Target, an HDOD domain-containing protein from Gammaproteobacteria: QVLALQLFREVCAPEPDFVRIESIITQDVALSYKLLRFVNTQITTLEVEISSFRQALIYLGQDKLKQFVSLVVASYISSNKPR

Starting minibinder: MPDYRYMVETFFRNLREAGFSLLKTYSLTARLIEMLRAAARSEGAPEEAIEDLERMLAYAEEKAAENQ

The two are predicted to dock like this:
């Protein structure tokens, strides 16, 4: 989809603009949901729930967040087949 | 001008760091390059950029086949 390519271009650029990445993600509820689900799967030990892109960025930092955003892009590419 | 090589290599690295196998990573990267090529053509990218994408696609497909 067009938004998935836009997200790829921002997250894999030399100097990612995380404000713009947030803007792209929030345009699509499915993208937002997938990202937050991936993130929350990783931080279940204290039952802390991350409910926004901004919280994910603060908690995980830029490097980890880039990995999760790339997984979201990969999910769209792979046609959503479960495990 | 987007640096397709850098972006594709960054995507590849991000998936590898997330634990994807070489086979799956090269396969997904090839699909990404196909999507980039289609978008680049639609946007009127220079032929040199399209040729670069085609070379990267061929390489990713070859490496995916080697890792079956």
């Amino acid at each position: 989809q067009v938004l998935a390519l836009q997200l790829f271009r921002e997250v894999c650029a030399p100097e990612p603009d995380f404000v713009r990445i947030e803007s792209i993600i929030t345009q699509d509820v499915a993208l937002s949901y997938k990202l937050l689900r991936f993130v929350n799967t990783q931080i279940t030990t204290l039952e802390v729930e991350i409910s926004s892109f901004r919280q994910a960025l603060i908690y995980l930092g830029q490097d980890k967040l880039k990995q999760f955003v790339s997984l979201v892009v990969a999910s769209y590419i792979s046609s959503n087949k479960p495990r | 001008m987007p640096d397709y090589r850098y972006m594709v290599e960054t995507f590849f690295r991000n998936l590898r760091e997330a634990g994807f196998s070489l086979l799956k990573t090269y396969s997904l990267t090839a699909r990404l390059i196909e999507m980039l090529r289609a978008a680049a053509r639609s946007e009127g990218a220079p032929e040199e950029a399209i040729e670069d994408l085609e070379r990267m696609l061929a390489y990713a497909e070859e490496k995916a086949a080697e890792n079956q």

All structures and effects on binding described here were computed, not measured in a laboratory.

## Step 1: Positions 15 and 20

The substitutions were L to F at position 15, in binder helix 1, and F to Y at loop position 20. The original residues had touched target A74 and L71, respectively. Against the starting design, the pair sharply lowered predicted affinity. No reliable bound arrangement emerged, so crowding by the larger side chains remained only a possible explanation.

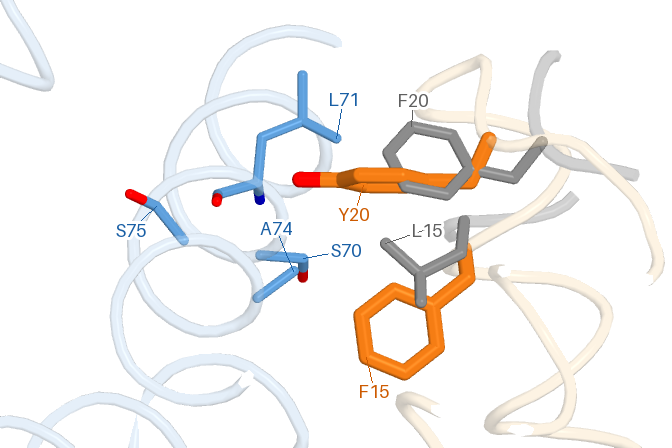
L to F at position 15 and F to Y at position 20 are overlaid on the earlier pose, with old side chains gray, new ones orange and target S70, L71, A74 and S75 blue. The close-ups each come from a single predicted structure, whose polar contacts are dashed; only those that persist from model to model count as bonds in the text.

## Step 2: Positions 28, 32, 35 and 36

Binder helix 2 received L to F at position 28, L to E at 32, M to Y at 35 and L to R at 36. In that order, the old residues had touched target S78, both F8 and I77, L5, and F8. Predicted affinity fell far below the running best. The complex could not be modelled with confidence, plausibly because charged groups now faced a hydrophobic patch.

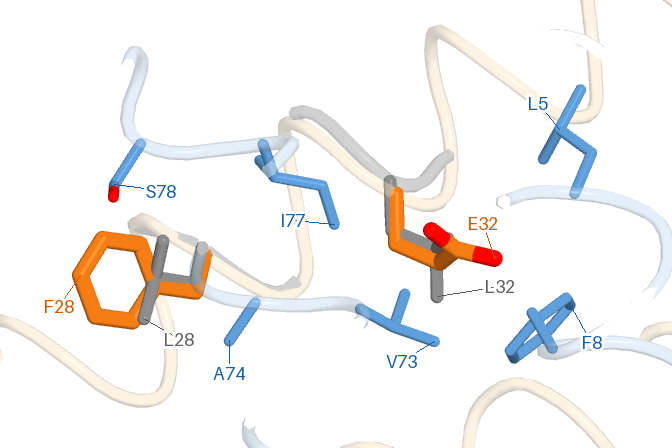
L to E at position 32 and L to F at position 28 are overlaid on the earlier pose near target L5, F8, I77 and S78.

## Step 3: Positions 17 and 42

E to A at position 17 replaced a helix 1 residue hydrogen-bonded to target Q67, while S to E at position 42 changed a helix 2 residue with no lasting target contact. Binding was predicted to be favored, and this became the running best. Binder A17 rested against Q67, and E42 stayed off the target. The hydrogen bond appeared dispensable, although neither substitution could be credited alone.

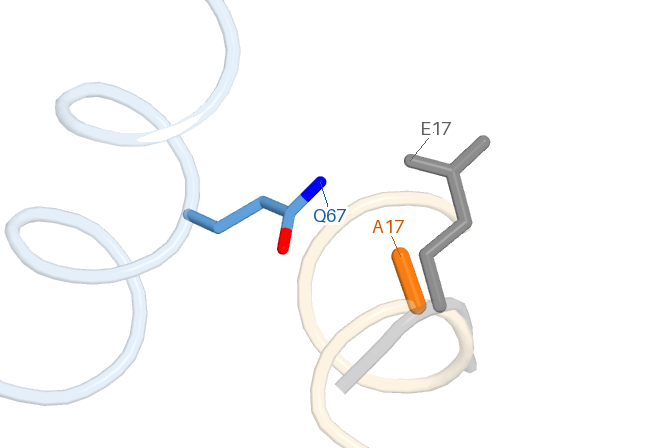
E to A at position 17 is shown with target Q67.

## Step 4: Position 1

M to P at position 1 altered the binder's N-terminal residue, which had no stable contact with the target. The predicted interface improved, and the substitution was carried forward. P1 also stayed clear, but binder P2 now met target R9. Binder Y6 left target A13 and P14 to touch C12 and hydrogen-bond to K66, while binder F11 lost C12. Proline may have acted indirectly by restricting the nearby backbone.

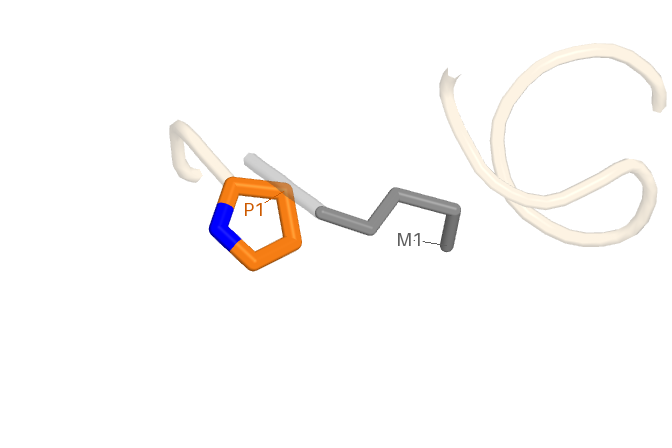
M to P at position 1 is shown with no target residue close enough to draw.

## Step 5: Position 28

L to F at position 28 enlarged a helix 2 side chain that lay against target I77. The result was predicted to bind about as tightly as the running best and was not retained. The ring met target A74 and S78 instead, apparently an even trade. Binder P2 and Y6 lost the contacts gained in step 4, suggesting that those were not essential.

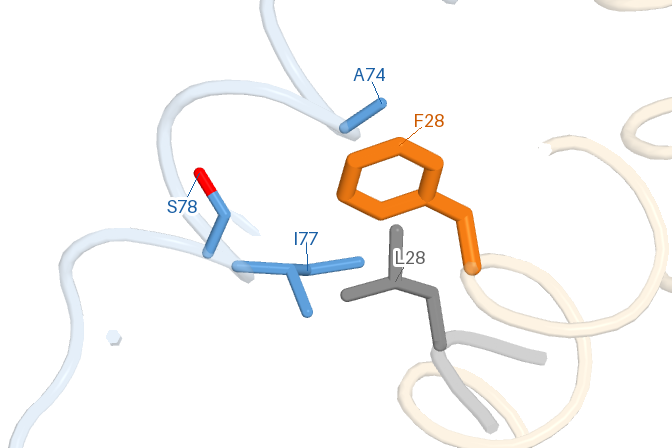
L to F at position 28 is shown with target A74, I77 and S78.

## Step 6: Position 6

Y to W at position 6 replaced the helix 1 tyrosine that touched target C12 and hydrogen-bonded to K66. Predicted binding weakened greatly relative to the running best. W6 only grazed C12, and binder N14 lost its hydrogen bond to the target K66 backbone. The bulkier ring, which lacks a hydroxyl, may have fitted poorly and unsettled its neighbours.

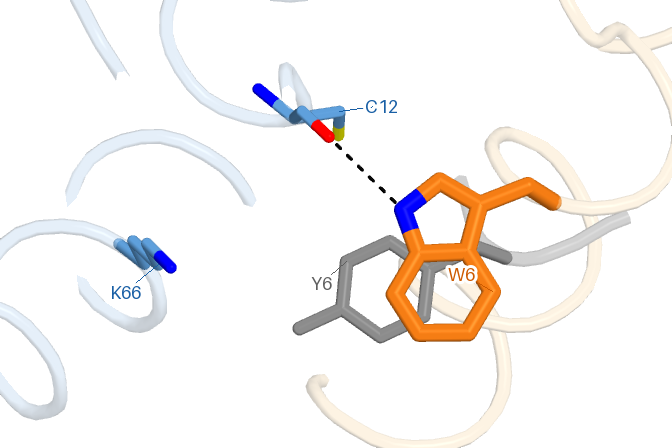
Y to W at position 6 is shown with target C12 and K66.

## Step 7: Position 43

E to D at position 43 shortened the helix 2 side chain that formed a salt bridge with target R9. With the running best as the baseline, this lowered predicted affinity. D43 made no lasting target contact. Aspartate kept the charge but, being one methylene shorter, probably reached the arginine less easily.

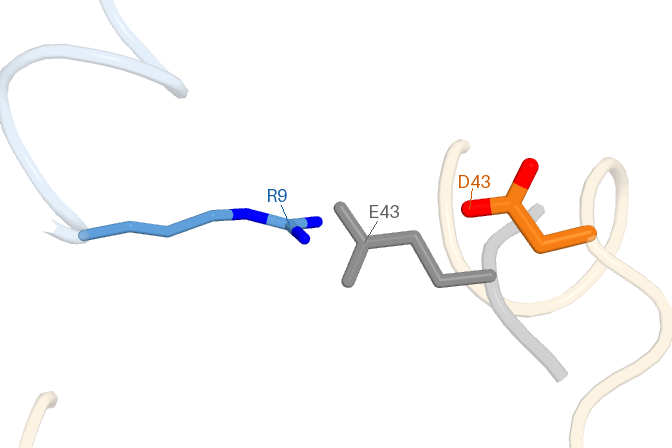
E to D at position 43 is shown with target R9.

## Step 8: Positions 6, 11, 20 and 31

This step combined Y to M at position 6, F to Y at 11, F to H at 20 and R to A at 31. Binder Y6 had engaged target C12 and K66, and binder F11 had sat among target F8, S70, V73 and A74. Binder F20 had brushed target L71, while binder R31 had touched target I77 and K81 and hydrogen-bonded to the I77 backbone.

Predicted affinity decreased steeply from the running best. No dependable pose was found, leaving the cause unclear. Lost hydrogen bonds or a hydroxyl in the largely nonpolar surroundings of position 11 could have contributed.

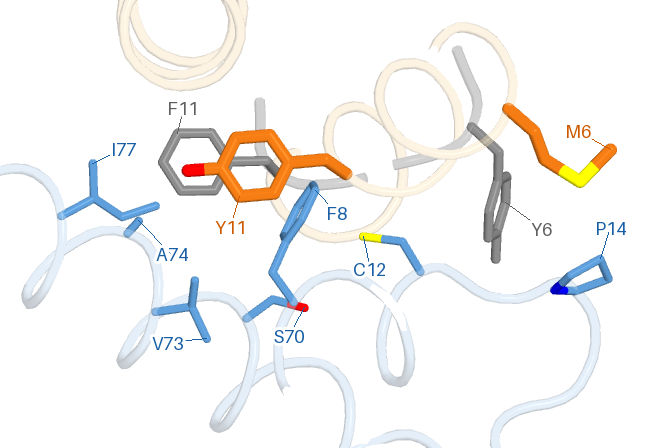
F to Y at position 11 and Y to M at position 6 are shown with target residues including F8, C12, V73 and A74.

## Step 9: Position 7

M to Q at position 7 changed a helix 1 residue nestled against target F8, R9 and C12. Binding was predicted to be strongly disfavored compared with the running best. Q7 still touched F8 and C12 but lost R9, and the contacts of binder P2 and Y6 changed. A polar amide probably suited this site less well than methionine's flexible, nonpolar chain of similar size.

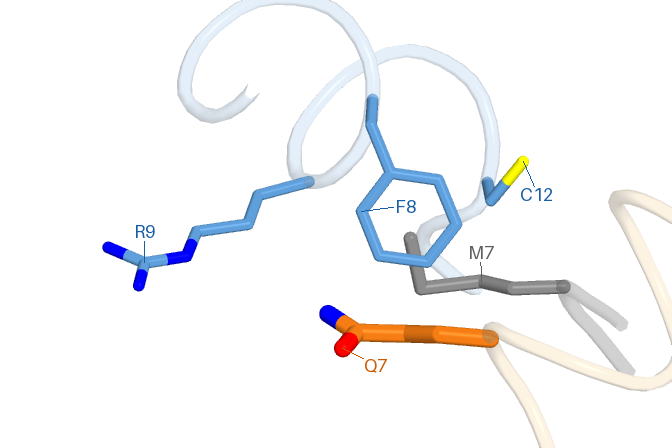
M to Q at position 7 is shown with target F8, R9 and C12.

## Step 10: Positions 2, 6, 28 and 35

The substitutions were P to Y at position 2, Y to Q at 6, L to W at 28 and M to V at 35. Binder P2 had touched target R9, Y6 target C12 and K66, and L28 target I77. Binder M35 had spanned target V2, L5, Y76 and I77.

The predicted interface was far worse than that of the running best. The binder shifted, with Y2 off the target, Q6 skimming target C12 and P14, and W28 meeting target A74. V35 kept only I77, suggesting that valine lacked the reach, though its effect was not isolated.

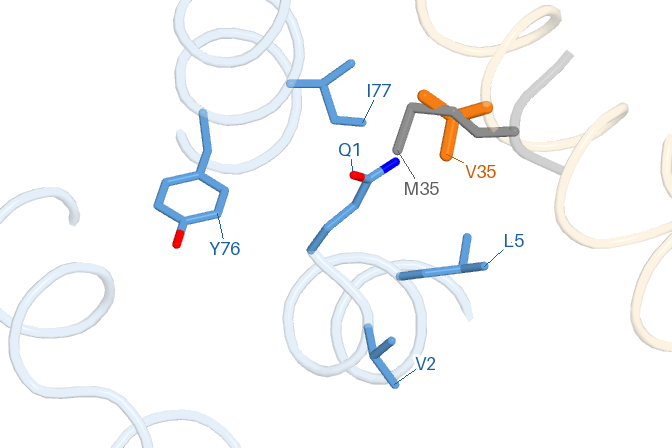
M to V at position 35 is shown with target V2, L5, Y76 and I77.

## Step 11: Positions 14, 28, 52 and 62

N to Q at position 14 and L to F at 28 came with two helix 3 substitutions, D to E at 52 and E to R at 62. Binder N14 had touched target Q67 and S70, hydrogen-bonding to S70 and the K66 backbone. Binder L28 had touched target I77, and the helix 3 residues had no stable target contact.

The variant was predicted to be a tighter binder and became the running best. Q14 lay against Q67 and S70 without those hydrogen bonds, F28 covered target A74 as well as I77, and E52 and R62 stayed off the interface. Broader packing may have helped, but F28 alone had made little difference in step 5, so the gain belonged to the set.

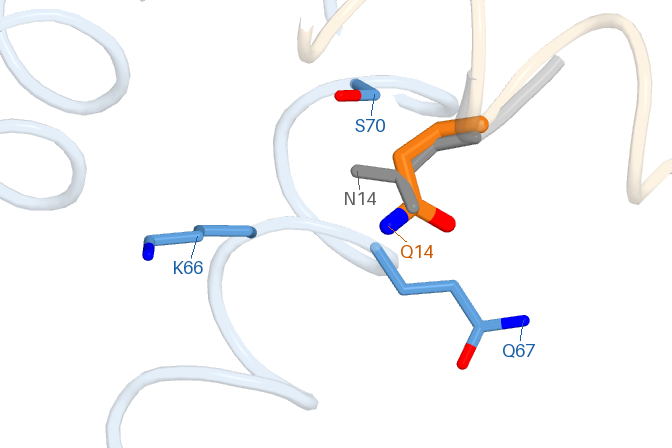
N to Q at position 14 is shown with target K66, Q67 and S70.

## Step 12: Positions 14, 28, 58 and 62

The reversions Q to N at position 14, F to L at 28 and R to E at 62 were joined by A to E at 58. Binder Q14 had touched target Q67 and S70, and F28 target A74 and I77, while the helix 3 pair had no lasting target contact.

Modelled binding weakened relative to the running best. N14 regained its hydrogen bond to S70, and L28 met target I77 and S78 but not A74. Neither that hydrogen bond nor the retained E52 seemed enough to preserve the gain, although E58 complicated the comparison.

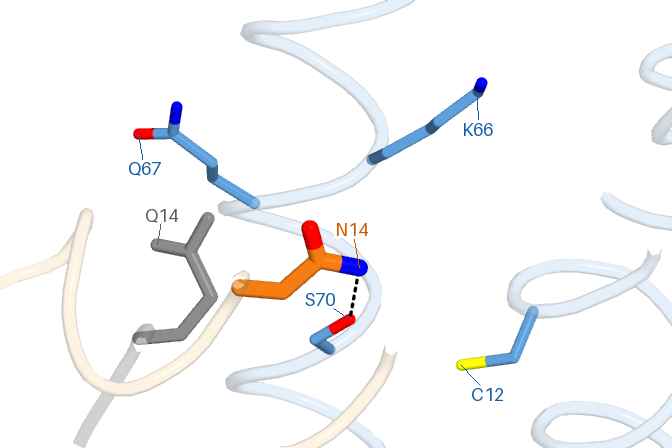
Q to N at position 14 is shown with target C12, K66, Q67 and S70.

## Step 13: Position 43 revisited

E to D at position 43 was tried on the newer running best, where binder E43 still paired with target R9. It lowered predicted affinity by a large margin. This time D43 kept the salt bridge, but binder Y6 and T10 lost packing against target K66, and T10 also left target F8. Holding the bridge with a shorter side chain may have compromised the fit of helix 1.

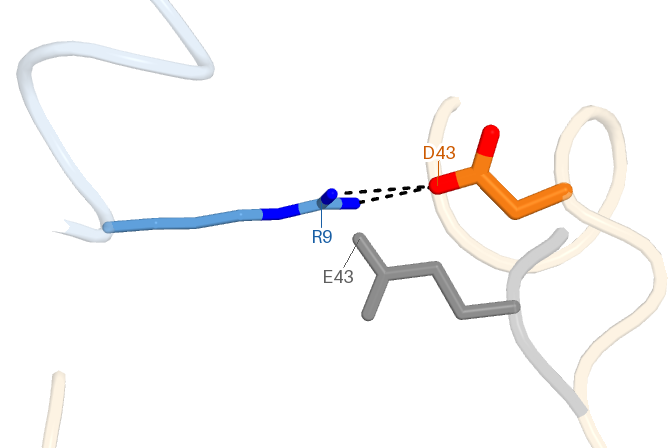
E to D at position 43 is shown beside target R9.

## Step 14: Positions 6, 20, 28 and 36

This step made Y to F at position 6, F to I at 20, F to R at 28 and L to I at 36. Binder Y6 had touched target C12 and hydrogen-bonded to K66. Binder F20 had met target A74, F28 target A74 and I77, and L36 target L5.

Expected affinity dropped far below the running best. No trustworthy pose was available to explain it, but a charge facing nonpolar residues and the missing tyrosine hydroxyl were plausible causes.

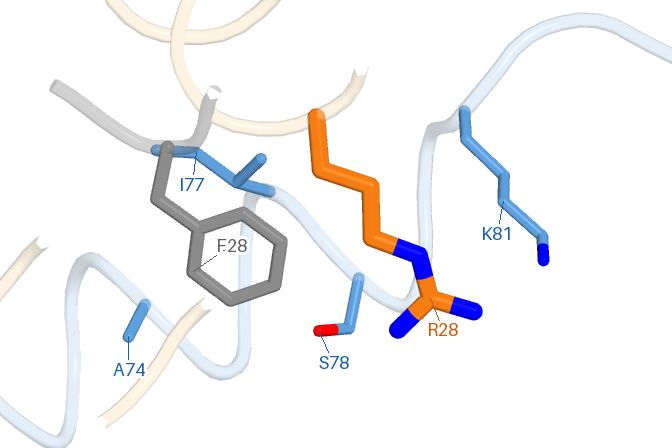
F to R at position 28 is overlaid on the earlier pose near target A74, I77, S78 and K81.

## Step 15: Position 39

A to V at position 39 enlarged a helix 2 residue that lightly brushed target L5. Binding was predicted to be essentially unaffected, and the running best stood. V39 reached target Q1 while binder M35 lost target V2, perhaps offsetting changes at the edge of the interface.

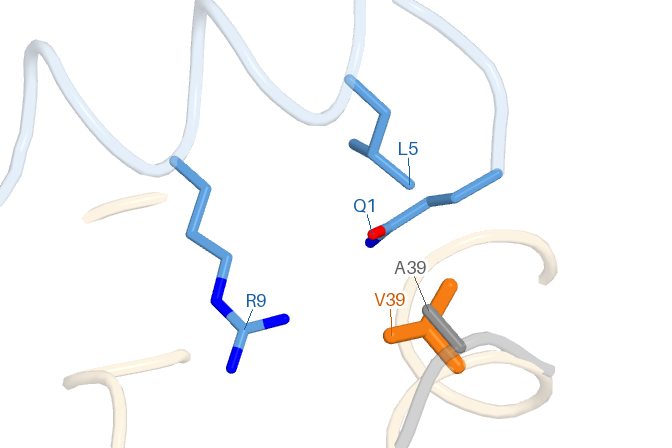
A to V at position 39 is shown with target Q1, L5 and R9.

## Step 16: Positions 7 and 39

M to Y at position 7 was paired with A to Q at position 39. Binder M7 had touched target F8, R9 and C12, and A39 had grazed target L5. The predicted interface was much worse than that of the running best. The pose moved, Y7 lost R9, and Q39 made no stable contact. The rigid ring may have fitted poorly where methionine could bend, though the two substitutions were not separated.

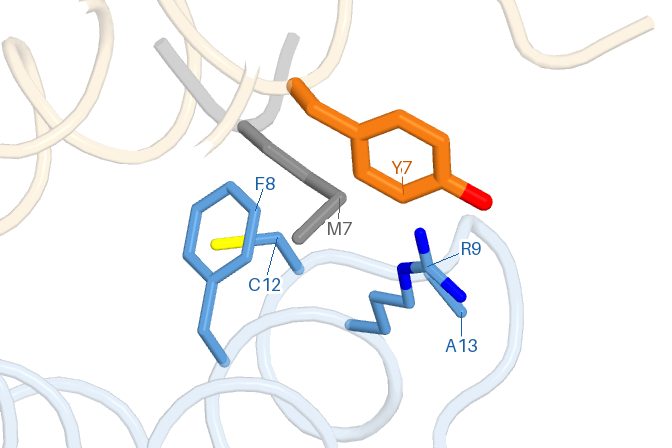
M to Y at position 7 is shown with target F8, R9, C12 and A13.

## The best design and what the predictions favored

The best design came from step 11 and was predicted to bind far better than the start. It carried M to P at position 1, N to Q at 14, E to A at 17, L to F at 28, S to E at 42, D to E at 52 and E to R at 62.

Final sequence: PPDYRYMVETFFRQLRAAGFSLLKTYSFTARLIEMLRAAAREEGAPEEAIEELERMLAYAERKAAENQ

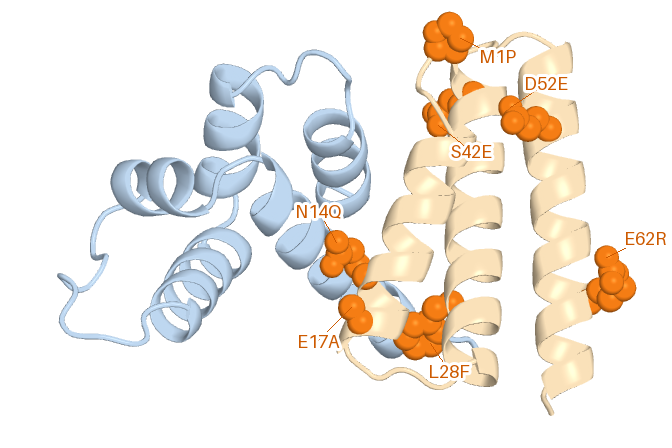
The whole final complex is shown with the target pale blue, the binder pale orange and side chains that differ from the start as orange spheres.

The predictions favored a hydrophobic face across binder helices 1 and 2. Helix 1 supplied flexible M7 against target F8, R9 and C12, and aromatic F11 against target F8, S70, V73 and A74. Nonpolar binder L15, F20 and F28 gathered around target A74, with leucine also tolerated at 28. The long binder M35 linked target L5 with Y76 and I77, supported by L36. Several of these positions changed only in groups, so their individual needs remained uncertain.

Around that face, the predictions favored tyrosine at 6 beside target C12 and K66, and glutamate at 43 to reach target R9. Glutamine at 14, against target Q67 and S70, and proline at 1 were worth keeping, though the basis of any benefit was unclear. The clearest choices to avoid were tryptophan at 6, glutamine at 7 and aspartate at 43. Combined substitutions also argued, less directly, against a ring at 7, a short side chain at 35 and charges at 28, 32 or 36.